Designing a minibinder against PsiB

The target is the conjugation system SOS inhibitor PsiB, from Enterobacteriaceae.

Target sequence: MKTEYTPEYLARMTAGDFEECREAGHEFRRDLTHAVMVMLSIPDSWVMNGEYNGEFGGLFPVQVRFAPLHGRFRFALCSPGEISDRWLLLLISADGRSVTCVRDCPQFEPEMFSAALRLAATLDDEGYNLCYILAILTGEGVV

Starting binder sequence: MTIEDAMRFIRSARNNLRFAMLLLERGIKEGGEAKKYIRLAMPIIDFAMIELRQAYKILEKIAEQ

A model of the two together, with the target as the first chain:
């Protein structure tokens, strides 16, 4: 059964088992976040915010956030962690209640991630609703 | 701590080294900016080394029991 990518599920993917590495892990999350931001290309009207937080991901979650200026939704790119060794590109509704994984990759795919962001921006600019945008991004409406 | 705990550290280090390799590959392709990508990759490699040392410590303690 495919697990829904809820905030609660994603929080369970994180662990504090690396407490003896905690200080190094804090600096590492910043360094990884910066490197991710350097390798991604985002839509011109969006902002990229490389904030570290512990809500998502694995051992040392990295969250690079992308948002359109008017804020109907945002993306989070979460690095592999202790529980999962996948890169996850998540689309999050403005109220934070809907979290959908639109890309789930075994390795960092900067061109694929950047393309998904640009497609979402194009569809958002054209006024499509979020359900349609998600169907296109996940391929459920295309295949 | 368990063997599974050590494996989690090893898995995390593997993933971080994969990412570091992507940075270095881009540095090779970019040529004139190779130093930039090396500088981005180095702290990621450093952390992977810390993770591997933690895994080794866990396994060493288990082997001593």
């Amino acid at each position: 059964m495919k697990t829904e990518y809820t905030p609660e599920y994603l929080a369970r993917m994180t662990a504090g088992d690396f407490e003896e590495c905690r200080e190094a892990g804090h600096e590492f999350r910043r360094d990884l976040t910066h490197a991710v931001m350097v390798m991604l290309s985002i839509p011109d009207s969006w902002v990229m915010n490389g904030e570290y937080n512990g809500e998502f991901g694995g051992l040392f979650p990295v969250q690079v956030r992308f948002a359109p200026l008017h804020g109907r939704f945002r993306f989070a790119l979460c690095s592999p962690g202790e529980i999962s060794d996948r890169w996850l590109l998540l689309l999050i509704s403005a109220d934070g209640r809907s979290v959908t994984c639109v890309r789930d990759c075994p390795q960092f795919e900067p061109e694929m991630f950047s393309a998904a962001l640009r497609l979402a921006a194009t569809l958002d600019d054209e006024g499509y609703n979020l359900c349609y945008i998600l169907a296109i991004l996940t391929g459920e409406g295309v295949v | 701590m368990t063997i599974e705990d050590a494996m989690r550290f090893i898995r995390s280090a593997r993933n971080n080294l994969r990412f570091a390799m992507l940075l270095l590959e881009r540095g090779i392709k970019e040529g004139g900016e190779a130093k930039k990508y090396i500088r981005l990759a180095m702290p990621i490699i450093d952390f992977a080394m810390i993770e591997l040392r933690q895994a080794y410590k866990i396994l060493e303690k288990i082997a001593e029991q």

All structures and outcomes here are computed predictions about the interface, not measurements.

In the starting binder, our baseline, Asn15 touches target Pro80 and Asp85, Arg26 engages target Met39 and Glu111, and Phe47 lies against target Ala24, Gly25 and Phe28. Do N15A, R26M and F47V together compromise binding?

Prediction: Yes, severely. The mutant has no reliable pose. Losing polar contacts and aromatic bulk at once may be too much, but no single mutation can be blamed.

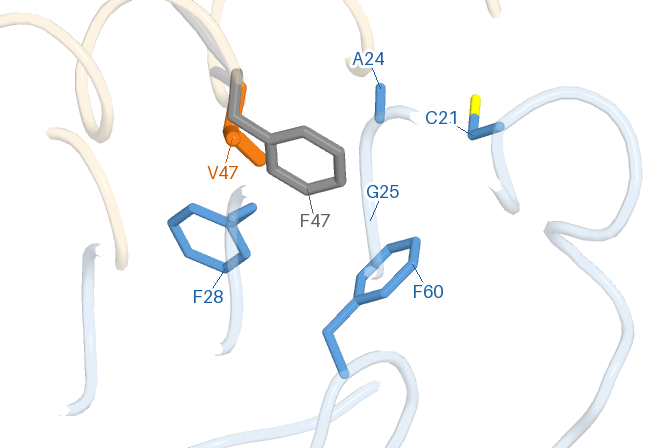
F47V overlaid on the baseline pose near target Ala24, Gly25 and Phe28, with the old side chain gray, the new one orange and target residues blue. Each close-up shows one of several predicted models, with close polar atoms joined by dashes; the text counts only contacts that most of the models share.

Binder Lys36, on the second helix, only grazes target Val38. Is K36F expected to increase affinity?

Prediction: No, a large decrease is expected, with no dependable binding arrangement. So light a contact does not explain the loss.

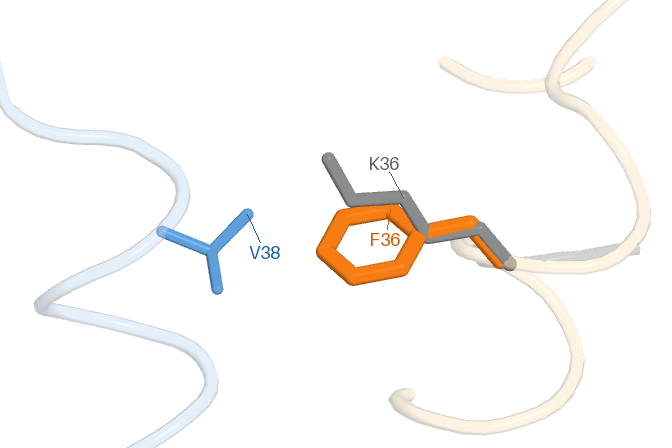
K36F overlaid on the baseline pose beside target Val38.

Binder Phe19, on the first helix, nestles among target Leu32, Ala35, Val36, Trp87 and Phe108. Does F19M favour or disfavour binding?

Prediction: It disfavours binding. Methionine keeps Leu32, Trp87 and Phe108 but loses Ala35 and Val36, and binder Arg14 loses its salt bridge to target Asp85. A slim, flexible chain probably fills this hydrophobic pocket less well than a ring.

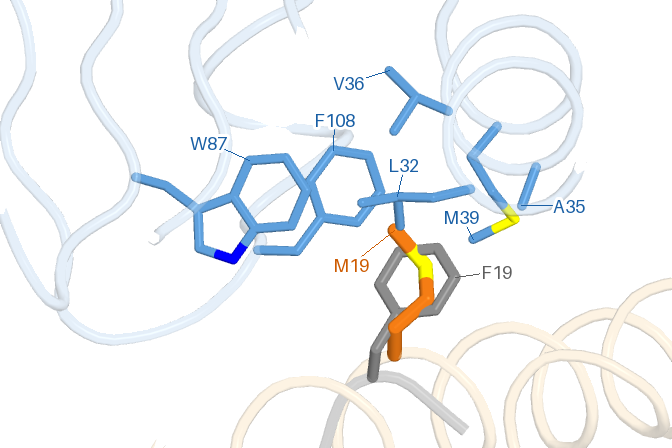
F19M among target Leu32, Ala35, Val36, Trp87 and Phe108.

Binder Asp46 and Lys57 make no lasting contact with the target. Are D46K and K57R together a help, a hindrance or neither?

Prediction: Neither, really, so the baseline stays. Lys46 remains free and Arg57 reaches target Thr14, a peripheral contact that seems to add little.

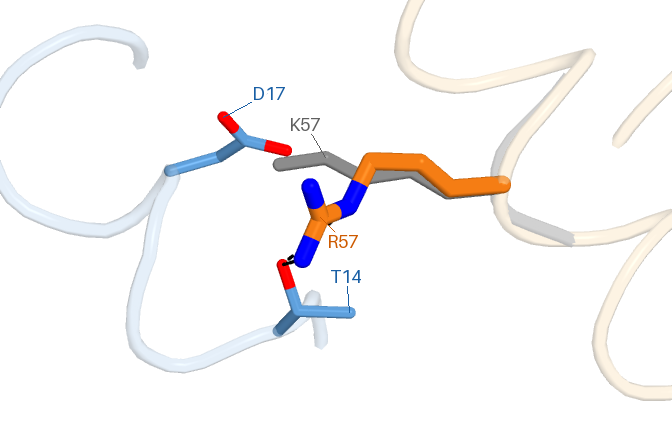
K57R near target Thr14 and Asp17, with the old binder overlaid on the new pose.

Binder Ile50 brushes target Cys21 and Ala24. Does I50F compromise binding relative to the baseline?

Prediction: No, it roughly matches it, and is not kept. The larger ring settles against target Glu20, Cys21 and Ala24, and the pose shifts. There appears to be room for it, though the extra contact brings no clear gain.

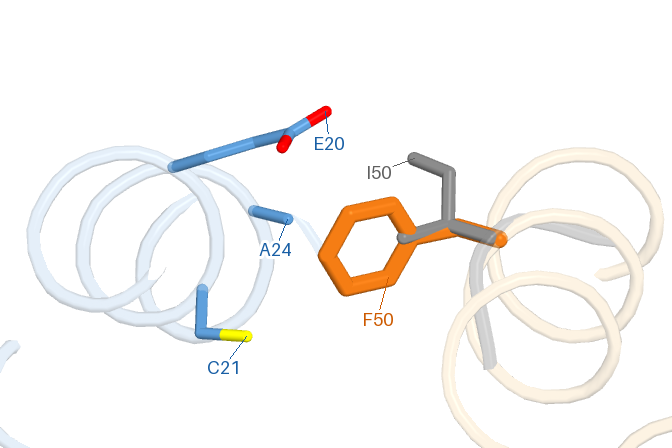
I50F by target Glu20, Cys21 and Ala24, with the old binder overlaid on the new pose.

Binder Leu22 rests on target Phe108, Leu23 on target Ala35 and Met39, and Gln54 on target Glu20 and Cys21. Are L22Q, L23I and Q54M expected to increase affinity?

Prediction: Yes, and this mutant becomes the baseline. Gln22 stays against Phe108 and adds a hydrogen bond to its backbone, Ile23 keeps Met39, and Met54 lies on target Asp17, Phe18 and Cys21. Binder Lys57 also gains a salt bridge to Asp17. The backbone bond and the more hydrophobic residue at 54 are plausible causes, but their effects cannot be separated.

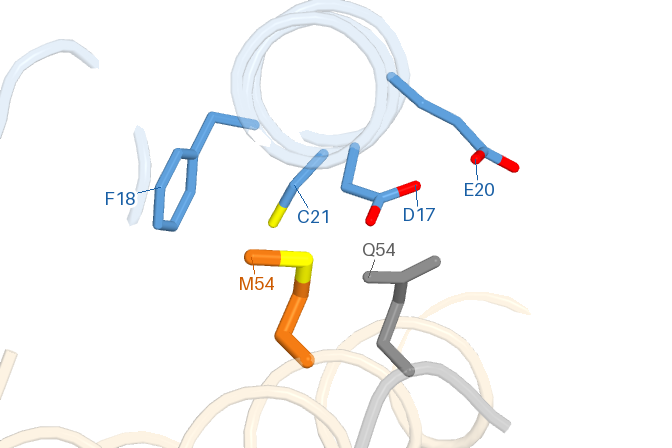
Q54M beside target Asp17, Phe18, Glu20 and Cys21.

Binder Ser12 has no steady partner on the target. Does S12Q favour or disfavour binding?

Prediction: It does neither, and is set aside. Glutamine just reaches target Gly81 and Glu82, probably too loosely to matter.

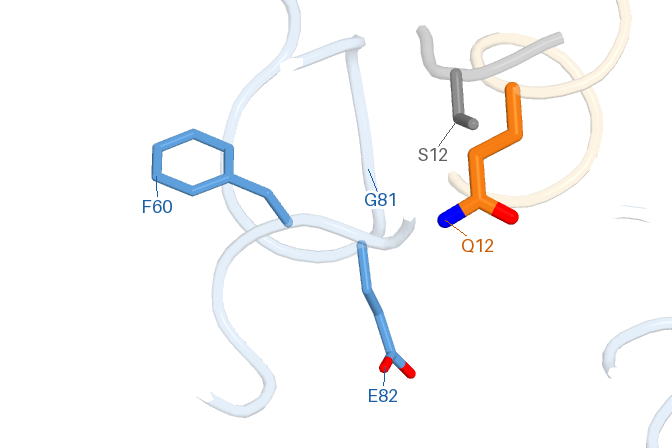
S12Q near target Phe60, Gly81 and Glu82.

Close to that serine, binder Arg14 forms a salt bridge with target Asp85. What is the verdict on S12N with R14Q?

Prediction: Neither help nor hindrance, and the baseline stands. Asn12 skims target Gly81, while Gln14 lets go of the target. The salt bridge seems dispensable, perhaps because water competes for such charges.

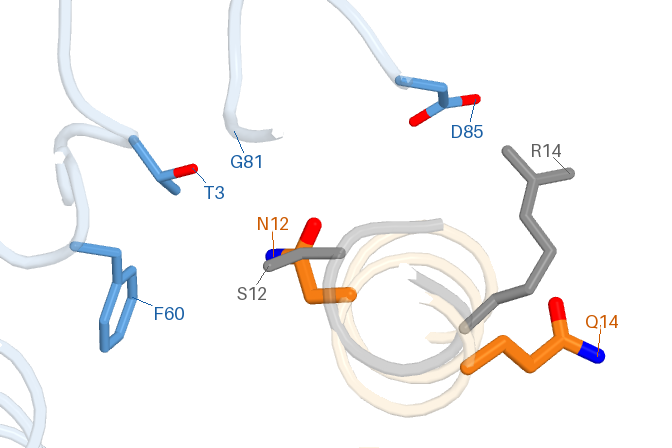
S12N and R14Q with target Thr3, Phe60, Gly81 and Asp85.

In this baseline, binder Phe19 touches target Leu32, Ala35, Val36, Met39, Trp87 and Phe108. Does F19V compromise binding?

Prediction: Yes, it does. Valine retains only Trp87 and Phe108, and nearby binder residues lose their hold on target Asp85. As with methionine, hydrophobicity alone seems insufficient without the ring's size and shape.

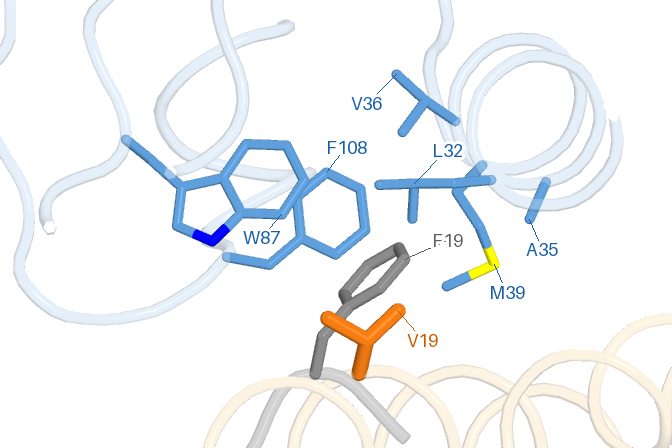
F19V among target Leu32, Ala35, Val36, Met39, Trp87 and Phe108.

Binder Gln22 leans on target Phe108 and hydrogen-bonds to its backbone. Is Q22R expected to increase affinity?

Prediction: No change is expected, so glutamine stays. Arginine gives up Phe108 for contact with target Pro110 and a salt bridge to target Glu111, apparently an even trade.

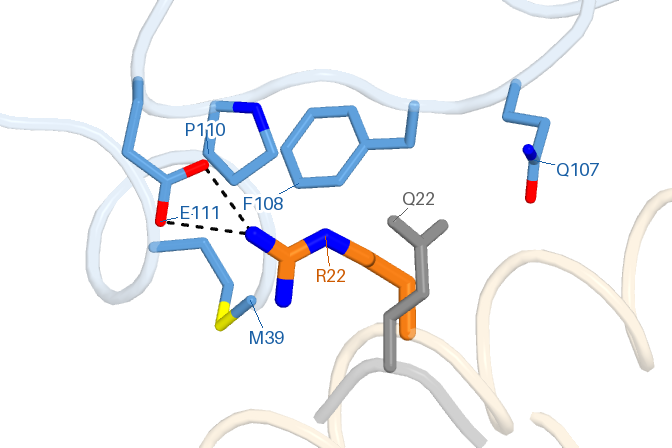
Q22R near target Phe108, Pro110 and Glu111.

Binder Asn16 sits against target Phe28, next to the pocket holding binder Phe19. Do N16S and F19D favour or disfavour binding?

Prediction: They disfavour it. The binder adopts a different pose in which neither new residue keeps steady contact. Burying aspartate among hydrophobic side chains would be costly, which fits the other results at 19, though N16S may contribute.

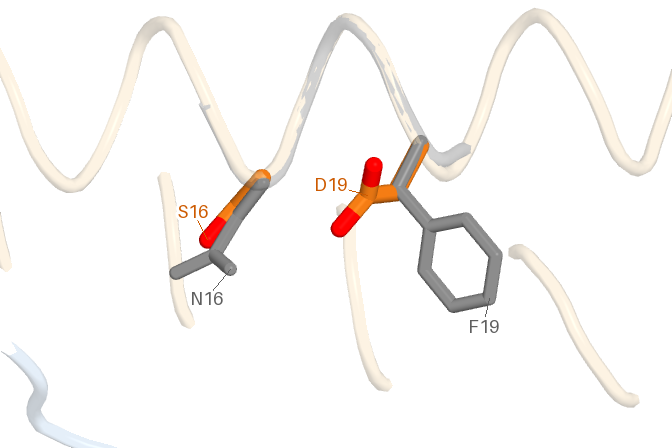
F19D and N16S, with the old binder overlaid on the new pose and no target residue near enough to draw.

Binder Pro43 touches target Asp31, Arg53 pairs with target Glu20, and Lys61 grazes target Thr14. Are P43Q, R53E and K61L a help, a hindrance or neither?

Prediction: A major hindrance, leaving no trustworthy pose. Glu53 might repel Glu20, and replacing proline might reshape the second helix, but the cause is unresolved.

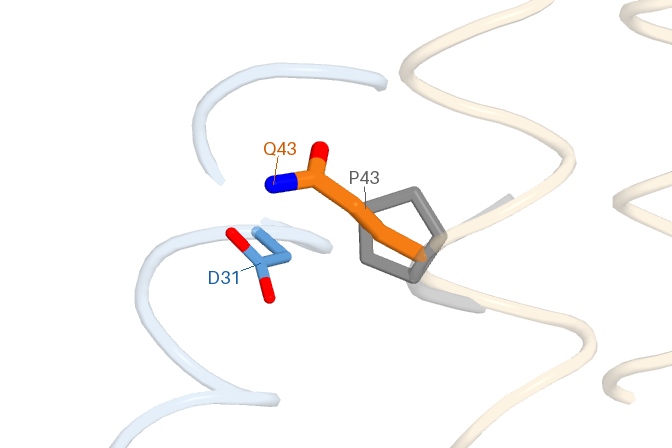
P43Q overlaid on the baseline pose beside target Asp31.

Binder Arg18 and Gln22 hydrogen-bond to the backbone of target Pro106 and Phe108, respectively. Do R18E and Q22E compromise binding?

Prediction: Yes, greatly. The pose changes and neither glutamate holds the target. A likely reason is that carboxylates cannot donate hydrogen bonds to backbone carbonyls, and target Glu111 nearby may repel them.

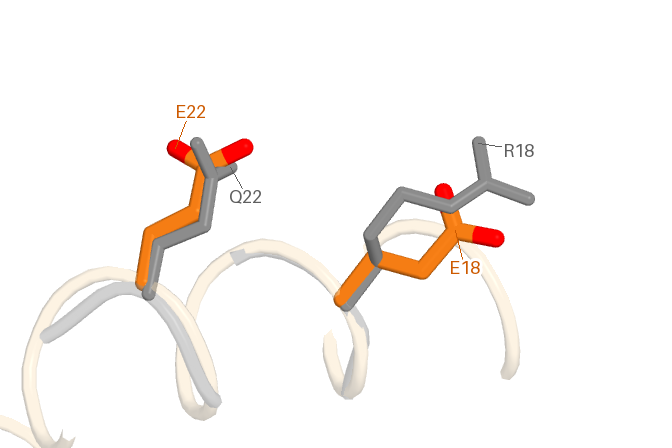
Q22E and R18E, with the old binder overlaid on the new pose and no target residue within drawing range.

Binder Gln22 holds target Phe108, Ile23 touches target Met39, and Met54 covers target Asp17, Phe18 and Cys21. Are Q22E, I23L and M54Q expected to increase affinity?

Prediction: No, a decrease is expected. The binder sits differently, with Glu22 unpartnered, Leu23 brushing target Tyr128, and Gln54 against target Met112 and hydrogen-bonded to target Glu109. Glutamate at 22 is again suspect, but positions 23 and 54 also revert to their starting residues, so blame is uncertain.

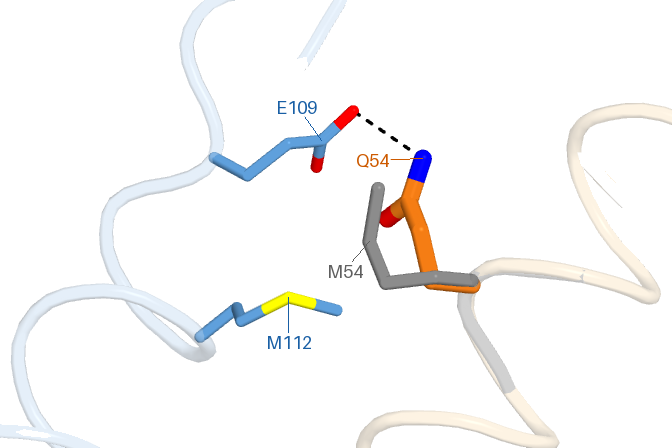
M54Q by target Glu109 and Met112, with the old binder overlaid on the new pose.

Met1, at the binder's tip, touches target Phe18. Does M1I favour or disfavour binding?

Prediction: It does neither, and is not adopted. Isoleucine makes no stable contact, suggesting that this terminal residue contributes little.

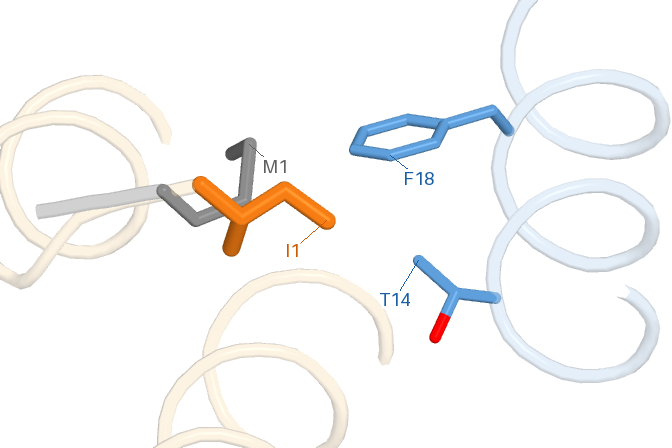
M1I near target Thr14 and Phe18.

Binder Leu40 lies on target His34, Ala35 and Val38, and Ile50 on target Cys21. What is the verdict on L40V with I50F?

Prediction: A help, and both enter the baseline. Val40 keeps Ala35 and Val38, while Phe50 spans target Glu20, Cys21 and Ala24. Binder Tyr37 gains target Val38, and binder Ile44 gains target Asp31 and Leu32. The smaller valine may let the helix seat more snugly. However, I50F was neutral only on an earlier baseline and L40V is untested alone, so the credit belongs to the pair.

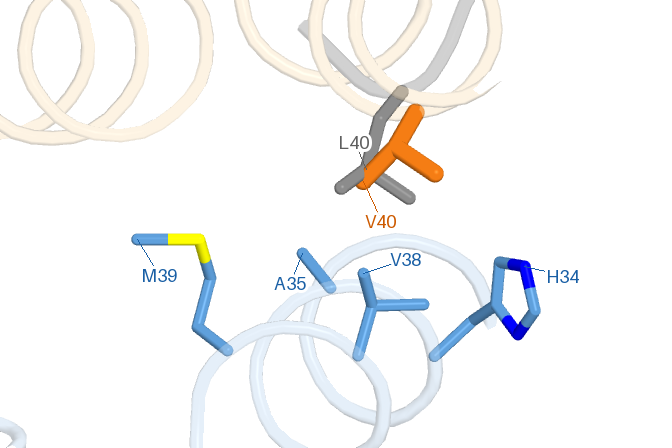
L40V beside target His34, Ala35, Val38 and Met39.

Binder Arg11 makes only glancing contact with target Asp85. Does R11K compromise binding?

Prediction: No, it improves it and is carried forward. Lys11 keeps the positive charge but has no steady target partner, while binder Met1 picks up target Arg12. These contacts offer no clear explanation.

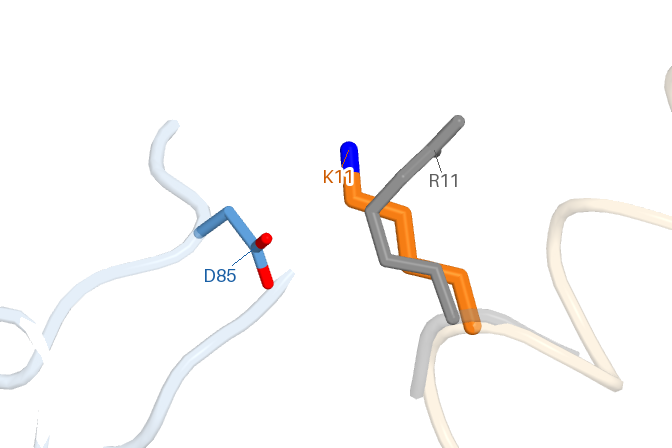
R11K near target Asp85.

The best design overall carries R11K, L22Q, L23I, L40V, I50F and Q54M. It has a confidently modelled interface and is predicted to bind far better than the start.

Final binder sequence: MTIEDAMRFIKSARNNLRFAMQILERGIKEGGEAKKYIRVAMPIIDFAMFELRMAYKILEKIAEQ

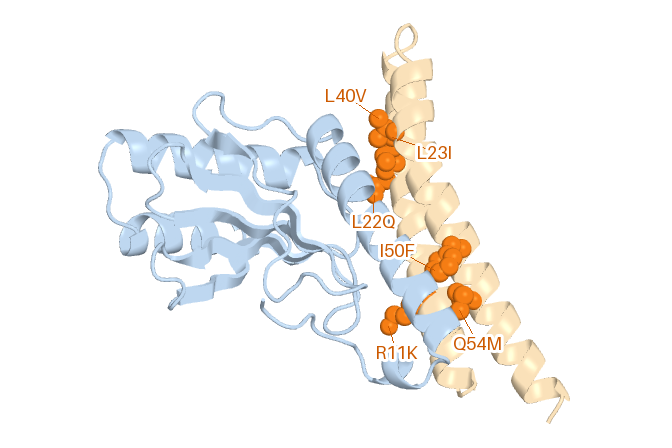
The final complex, with the target pale blue, the binder pale orange and side chains changed from the start as orange spheres.

What does this target want from a binder?

The predictions favour a large aromatic side chain at binder position 19, filling the pocket of target Leu32, Ala35, Trp87 and Phe108. Beside it, position 22 suits a hydrogen-bond donor, either glutamine for the Phe108 backbone or arginine for target Glu111, while binder Ile23 and Arg26 hold target Met39.

Along the second helix, they favour a hydrophobic stripe: compact Val40 against target Ala35 and Val38, Ile44 and Phe47 around target Phe28, and Phe50 and Met54 around target Cys21. Basic binder residues meet the acidic rim, with Arg8 at target Glu82 and Lys57 and Lys61 at target Asp17. Binder positions 1, 12, 14 and 46 appear more forgiving.

The predictions argue against smaller or charged residues at 19 and against phenylalanine at 36. On the weaker evidence of combined mutations, they also discourage acidic residues at 18, 22 and 53, and stripping the side chains at 15, 26 and 47 of their contacts together.